# A two-helix grip on DivK

The starting design is a 67-residue minibinder that lays two helices against its target, the polar-differentiation response regulator DivK from Pseudoalteromonas.

Target sequence: MCEEQTITPPDLNHLSILIAEDNALNTVIIKAMMEATNATLHFVTNGADAVEQFTALSPDLILMDIQIPKMDGMEACRRIKSENADVPIIAITANMMKNDVLNYHRIGFNSHIAKPIDKNVLYKTLKGFVDNSNVLDD

Starting binder sequence: QLNFPMPLSSLSEYEIYIEAFEWMRDKMEKGGKPLSDEEIARLRTLAEILGGTFDELMRDFRRYLAQ

All structures and effects on binding described here are computed predictions, not measurements.

From the binder's first helix, Ser12, Ile16, Glu19 and Trp23 run along a helical stretch of the target between Ala24 and Glu35. From its second helix, Arg42, Leu43, Leu46 and Ile49 cover the target's Leu25, Asn26, Val28, Ile29, Ala32 and Met33. Each trial edits the binder and is compared with the parent sequence, meaning the best design so far.

## The first helix

The binder's Ser12 hydrogen-bonds to the target's Glu35, and Ile16 rests against Ala32 and Glu35. With Ser12 to Val and Ile16 to Lys, should the variant bind worse than the parent sequence?

Yes, it is predicted to bind worse, and its position on the target becomes uncertain. Valine has no hydroxyl to offer Glu35, and lysine brings a charge near the nonpolar Ala32. Either could be responsible.

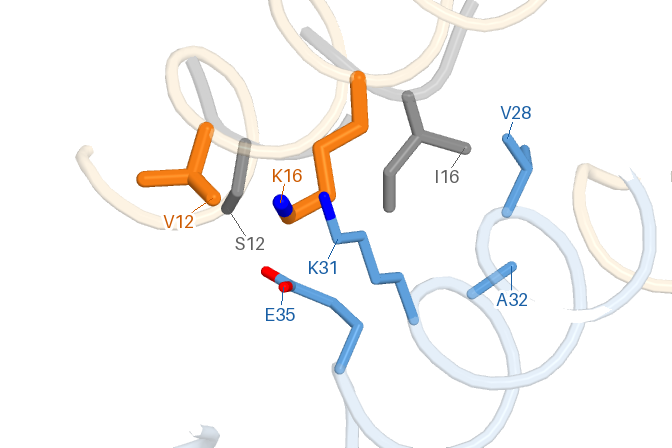
Ser12 to Val and Ile16 to Lys, overlaid on the earlier pose near Val28, Lys31, Ala32 and Glu35, with old side chains gray, new ones orange and target residues blue. In every panel, a dashed line is a polar contact in that particular model; some don't hold up in repeat predictions, and the text doesn't count them.

The binder's Glu19 lies against the target's Lys31 and forms a salt bridge with it. Is Glu19 to His deleterious to binding?

Yes, according to the prediction. No reliable binding arrangement emerges. Histidine is mostly uncharged at neutral pH, so it probably makes a poorer partner for the positive lysine.

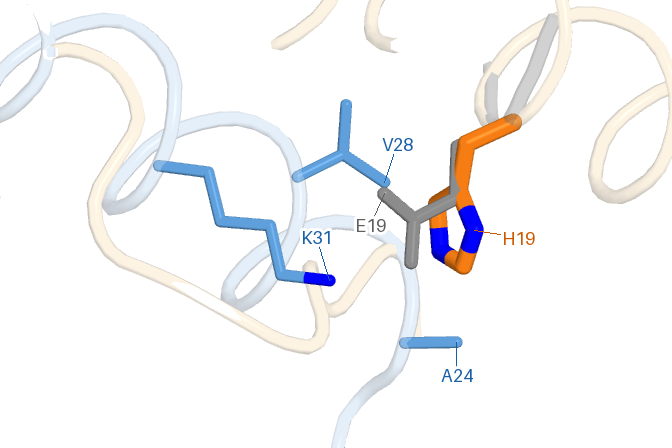
Glu19 to His, overlaid on the earlier pose near the target's Ala24, Val28 and Lys31.

## Around the target's Leu25 and Asn26

The binder's Arg42 contacts the target's Leu25, Asn26 and Ile29 and hydrogen-bonds to Asn26, while Leu43 also touches Leu25. What happens with Arg42 to Asn and Leu43 to Ile?

Predicted binding gets weaker, and the binder cannot be placed with confidence. Asparagine may be too short to reach, or isoleucine's branch near the backbone may fit Leu25 poorly. The trial cannot separate these effects.

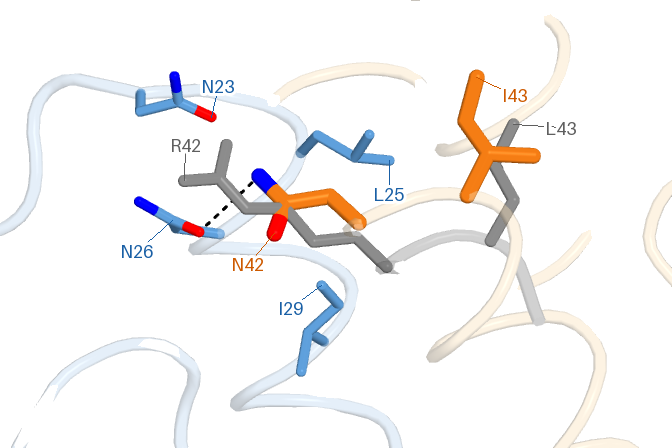
Arg42 to Asn and Leu43 to Ile beside the target's Asn23, Leu25, Asn26 and Ile29.

Now take Arg42 to Gln alone, replacing the same hydrogen-bond partner of the target's Asn26. Should we expect worse binding?

No, predicted binding is far better, and the edit is carried forward. Gln42 hydrogen-bonds to both Asn23 and Asn26 while keeping contact with Leu25 and Ile29, and the binder's Glu39 now touches Leu25 too. An amide can both donate and accept hydrogen bonds, which likely suits the two asparagines better than arginine's long, charged side chain.

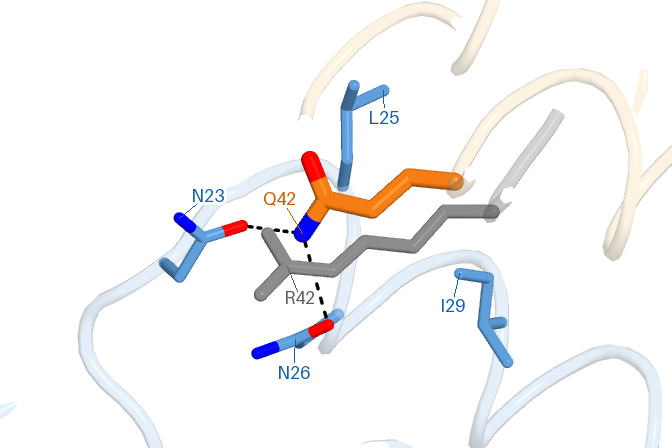
Arg42 to Gln beside the target's Asn23, Leu25, Asn26 and Ile29.

## Along the target's helix

In the new parent sequence, Glu19 touches the target's Val28 as well as pairing with Lys31, and Leu50 just grazes Ala32. Is Glu19 to Leu with Leu50 to Asn harmful?

Yes, the predicted loss is large, and no clear docking is found. Leucine cannot complement the charge of Lys31, while asparagine may weaken nonpolar packing in the binder's second helix. Both could contribute.

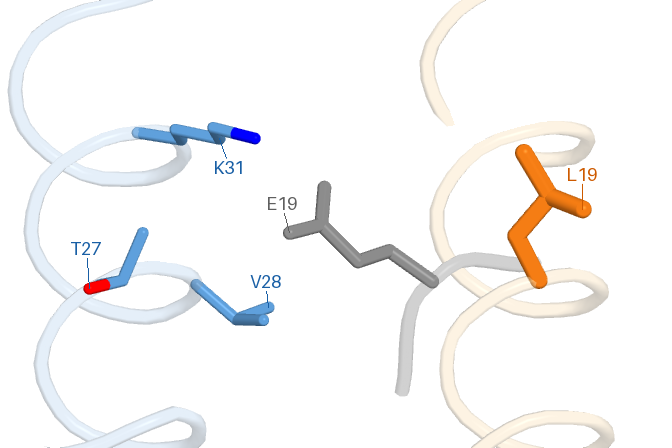
Glu19 to Leu, overlaid on the earlier pose near the target's Thr27, Val28 and Lys31.

The binder's Leu43 sits against the target's Leu25. What follows from Leu43 to His?

Binding is expected to be far weaker, with no dependable placement of the binder. A flat, polar ring is probably a poor substitute for a greasy side chain facing another leucine.

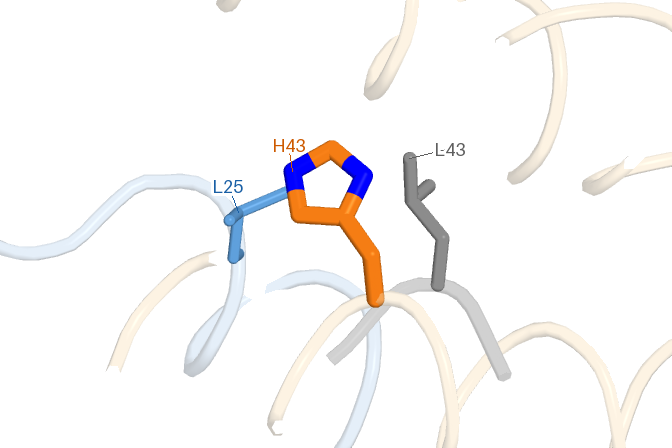
Leu43 to His beside the target's Leu25.

The binder's Ile49 covers the target's Ala32 and Met33. Should Ile49 to Val bind worse than the parent sequence?

No, it is predicted to bind better, and Val49 is carried forward. Valine touches the same two residues, so the contacts alone do not explain the gain. Having one carbon fewer may let the helix settle more comfortably.

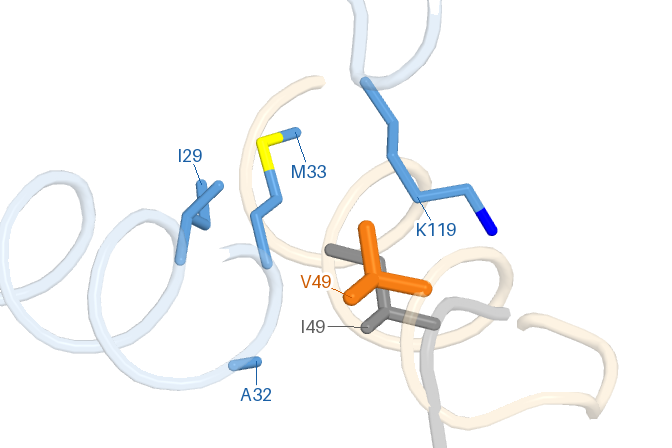
Ile49 to Val beside the target's Ile29, Ala32, Met33 and Lys119.

Is Val49 to Ala, a further trim of the side chain facing the target's Ala32 and Met33, deleterious?

No, it is neutral in the prediction, and the parent sequence keeps valine. Alanine still reaches both residues, suggesting that a small nonpolar group is enough here.

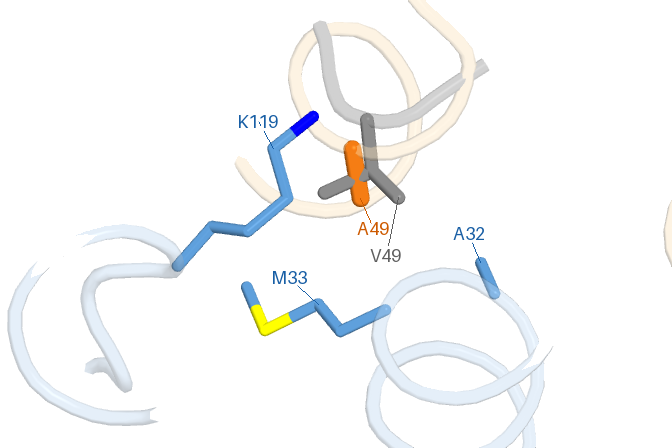
Val49 to Ala beside the target's Ala32, Met33 and Lys119.

The binder's Trp23 leans on the target's Leu25. What does Trp23 to Phe do?

Predicted binding is roughly unchanged, so tryptophan stays. Phenylalanine touches both Ala24 and Leu25. The larger ring system and its nitrogen appear dispensable.

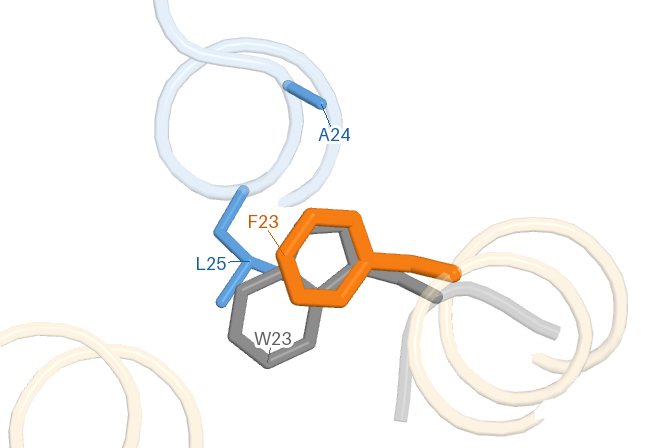
Trp23 to Phe beside the target's Ala24 and Leu25.

The binder's Glu39 meets the target's Leu25, and Leu46 lies over Val28 and Ile29. Should Glu39 to Ile with Leu46 to Val bind worse?

Yes, far worse by prediction, and the complex has no well-defined arrangement. Valine may leave a gap over the nonpolar patch, and both new residues are less favorable in helices. Neither edit is tested alone.

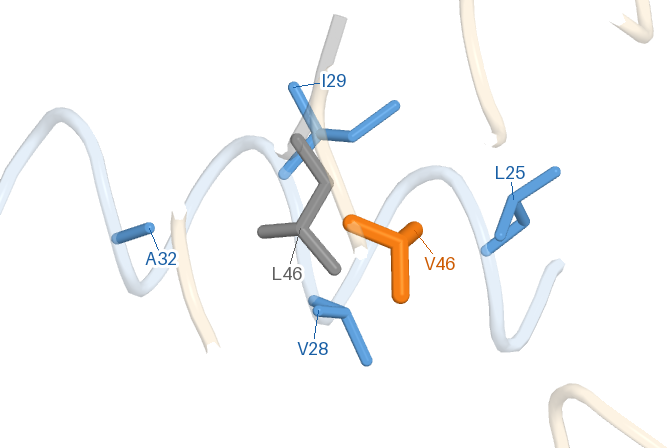
Leu46 to Val beside the target's Leu25, Val28, Ile29 and Ala32.

The binder's Glu19 still touches the target's Val28 and forms its salt bridge with Lys31. Is Glu19 to Pro damaging?

Yes, it is predicted to be severely so. Proline only brushes Val28, the salt bridge disappears, and the binder's Glu39 loses contact with Leu25. Besides removing the charge, proline lacks a backbone amide hydrogen and may distort the helix.

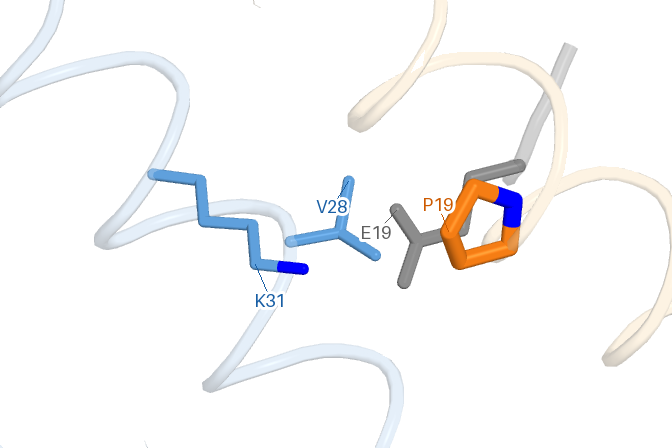
Glu19 to Pro beside the target's Val28 and Lys31.

## The residues facing Leu25 and Lys31

The binder's Glu39 and Leu43 both contact the target's Leu25. What happens if we choose Glu39 to Ser and Leu43 to Phe?

Computed binding gets much weaker, and the binder's location is unresolved. Phenylalanine may crowd the space that leucine fills, or serine may be too short to reach Leu25.

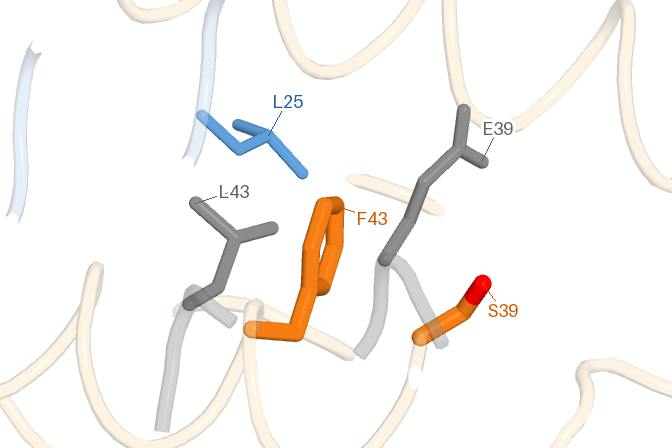
Glu39 to Ser and Leu43 to Phe beside the target's Leu25.

Should Leu43 to Arg, a lone change to that neighbor of the target's Leu25, bind worse than the parent sequence?

Yes, it is expected to bind far worse, again without a trustworthy pose. Together with the histidine result, this suggests that polar or charged groups are unwelcome at position 43.

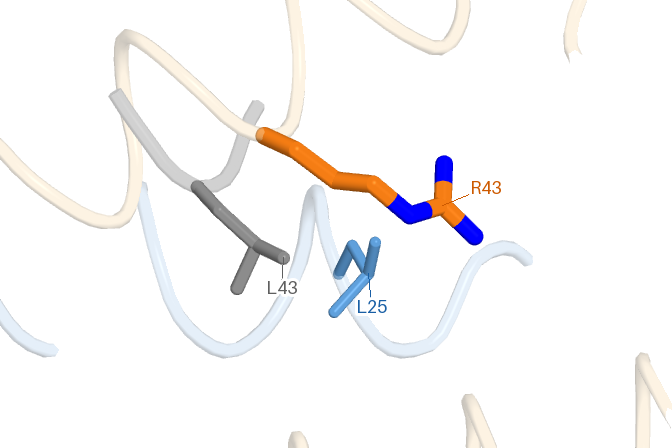
Leu43 to Arg beside the target's Leu25.

Consider Glu19 to Asp with Trp23 to Val, shortening both the binder residue that meets the target's Val28 and Lys31 and one that meets Leu25. Is the pair deleterious?

No, the predicted effect is neutral, and the parent sequence stands. Val23 touches Ala24 and Leu25, while Asp19 makes only glancing contact with Val28 and Lys31. The salt bridge is therefore not essential in this combination. A nearby negative charge may suffice, which would fit the losses in the histidine, leucine and proline variants, though one edit could be masking the other.

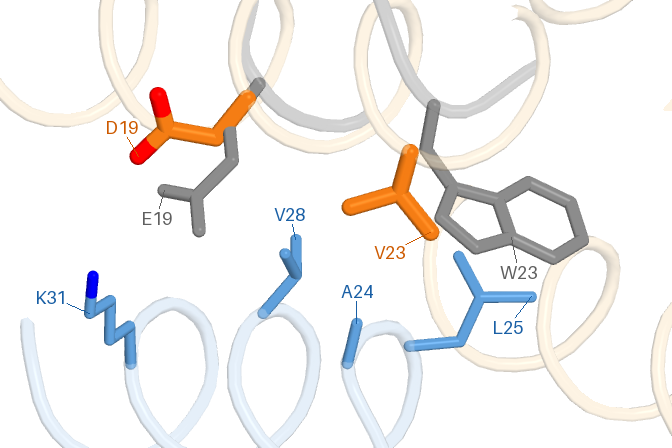
Glu19 to Asp and Trp23 to Val beside the target's Ala24, Leu25, Val28 and Lys31.

## The second helix and its surroundings

The binder's Gln42 hydrogen-bonds to the target's Asn23 and Asn26 and touches Leu25 and Ile29. What happens with Gln42 to Arg, now that Val49 is present?

Predicted binding falls sharply. Arginine resumes its original contacts, including the hydrogen bond to Asn26, but makes none to Asn23. This supports the inference that bridging both asparagines is part of glutamine's advantage.

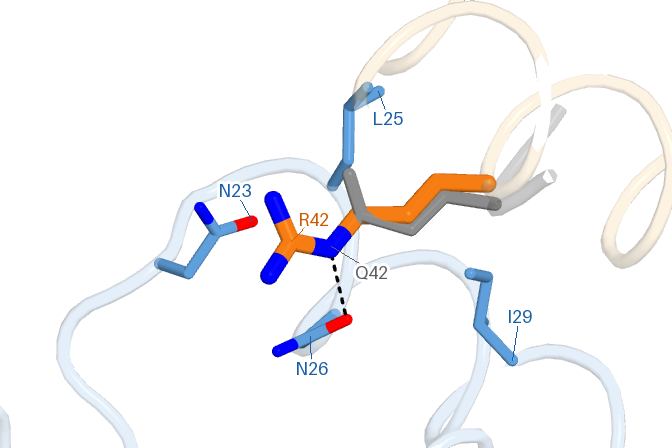
Gln42 to Arg beside the target's Asn23, Leu25, Asn26 and Ile29.

The binder's Val49 nestles against the target's Ala32 and Met33. Would Val49 to Gln bind worse?

Yes, the prediction is far worse, and the docking becomes uncertain. Glutamine is longer and polar, probably a double mismatch for a spot that suits valine and alanine.

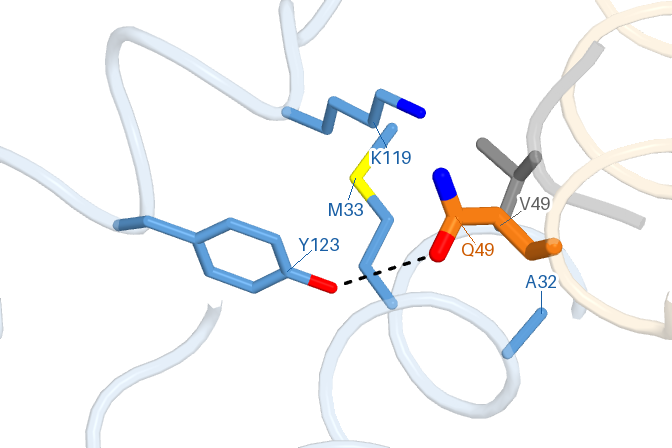
Val49 to Gln beside the target's Ala32, Met33, Lys119 and Tyr123.

The binder's Ile16 now lies against the target's Lys31 and Ala32, and Leu43 against Leu25. Is Ile16 to Met with Leu43 to Ile detrimental?

Yes, strongly so in the modelling, which yields no convincing complex. Both edits preserve nonpolar character, so shape may matter. Ile43 has now appeared in two weaker variants, but always with another edit, so its share is unknown.

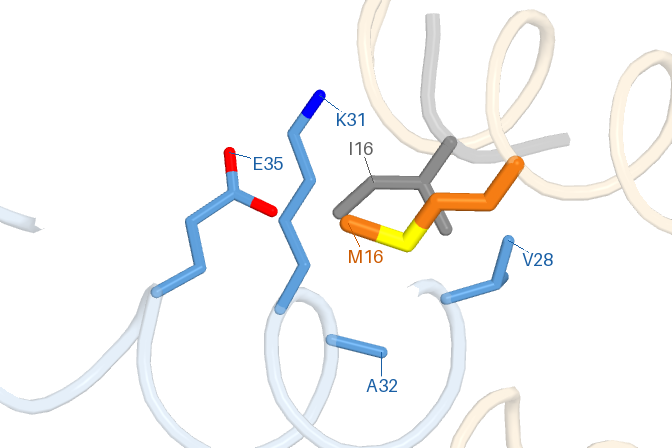
Ile16 to Met beside the target's Val28, Lys31, Ala32 and Glu35.

The binder's Gln42 bridges the target's Asn23 and Asn26, and Leu46 covers Val28 and Ile29. What comes of Gln42 to Asn with Leu46 to Glu?

Expected binding is much weaker, and the binder finds no settled position. The shorter amide may fail to span the asparagines, and glutamate puts a charge against a greasy surface. Either could account for the loss.

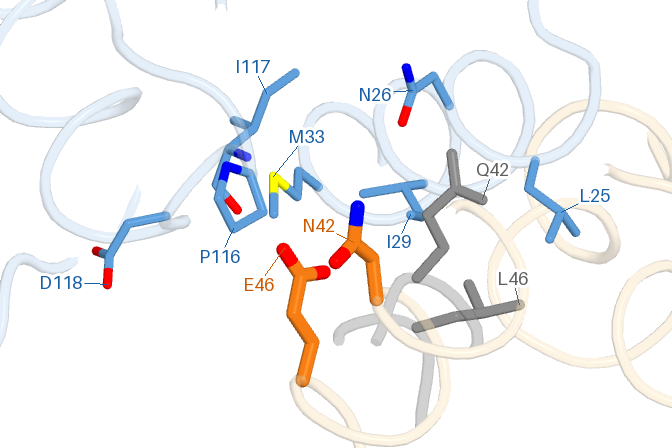
Gln42 to Asn and Leu46 to Glu, overlaid on the earlier pose near target residues including Leu25, Asn26, Ile29 and Met33.

The binder's Pro5, in a loop, and Ala41, in the second helix, have no consistent contact with the target. Should Pro5 to Lys with Ala41 to Ser bind worse than the parent sequence?

No, it is predicted to bind better, and both edits are kept. Neither new residue makes steady contact with the target, so the contacts do not explain the gain. An indirect effect on the binder's conformation is possible, but neither edit can be credited alone.

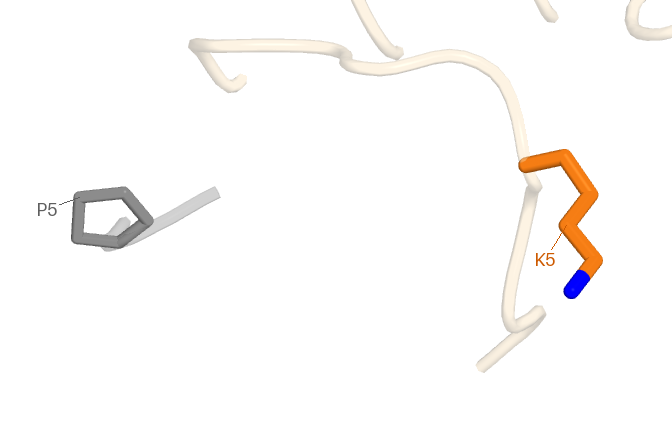
Pro5 to Lys, with the old binder overlaid on the new pose and no target residue close enough to draw.

## The resulting interface

The best design overall carries Pro5 to Lys, Ala41 to Ser, Arg42 to Gln and Ile49 to Val. It is predicted to bind far better than the starting design, with a confidently modelled interface.

Final binder sequence: QLNFKMPLSSLSEYEIYIEAFEWMRDKMEKGGKPLSDEEISQLRTLAEVLGGTFDELMRDFRRYLAQ

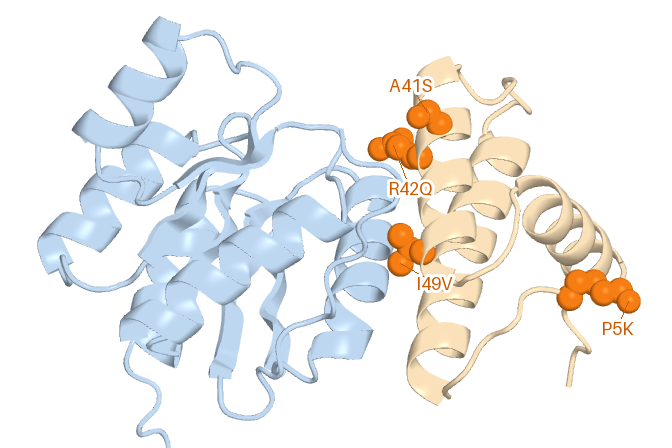
The whole final complex, with the target pale blue, the binder pale orange and side chains that differ from the start shown as orange spheres.

## What DivK wants from a binder

The predictions most clearly favor glutamine at binder position 42, hydrogen-bonding to the target's Asn23 and Asn26 while touching Leu25 and Ile29. Arginine is much less favorable, and asparagine appears only in weaker double variants.

Around that polar anchor, they favor nonpolar side chains of suitable size: leucine at 43 against the target's Leu25, and valine or alanine at 49 against Ala32 and Met33. Position 23, over Ala24 and Leu25, is more forgiving, accepting tryptophan, phenylalanine and, alongside Asp19, valine. At 19 they favor an acidic residue near the target's Lys31.

The binder's Ile16 against Lys31 and Ala32, Glu39 against Leu25, and Leu46 against Val28 look worth retaining, although they are changed only in pairs of edits. Its Thr45 touches the target's Ile29 and remains untested.

The predictions argue against histidine or proline at 19, histidine or arginine at 43, and glutamine at 49. They also caution that swapping one nonpolar residue for another is not automatically safe on this surface.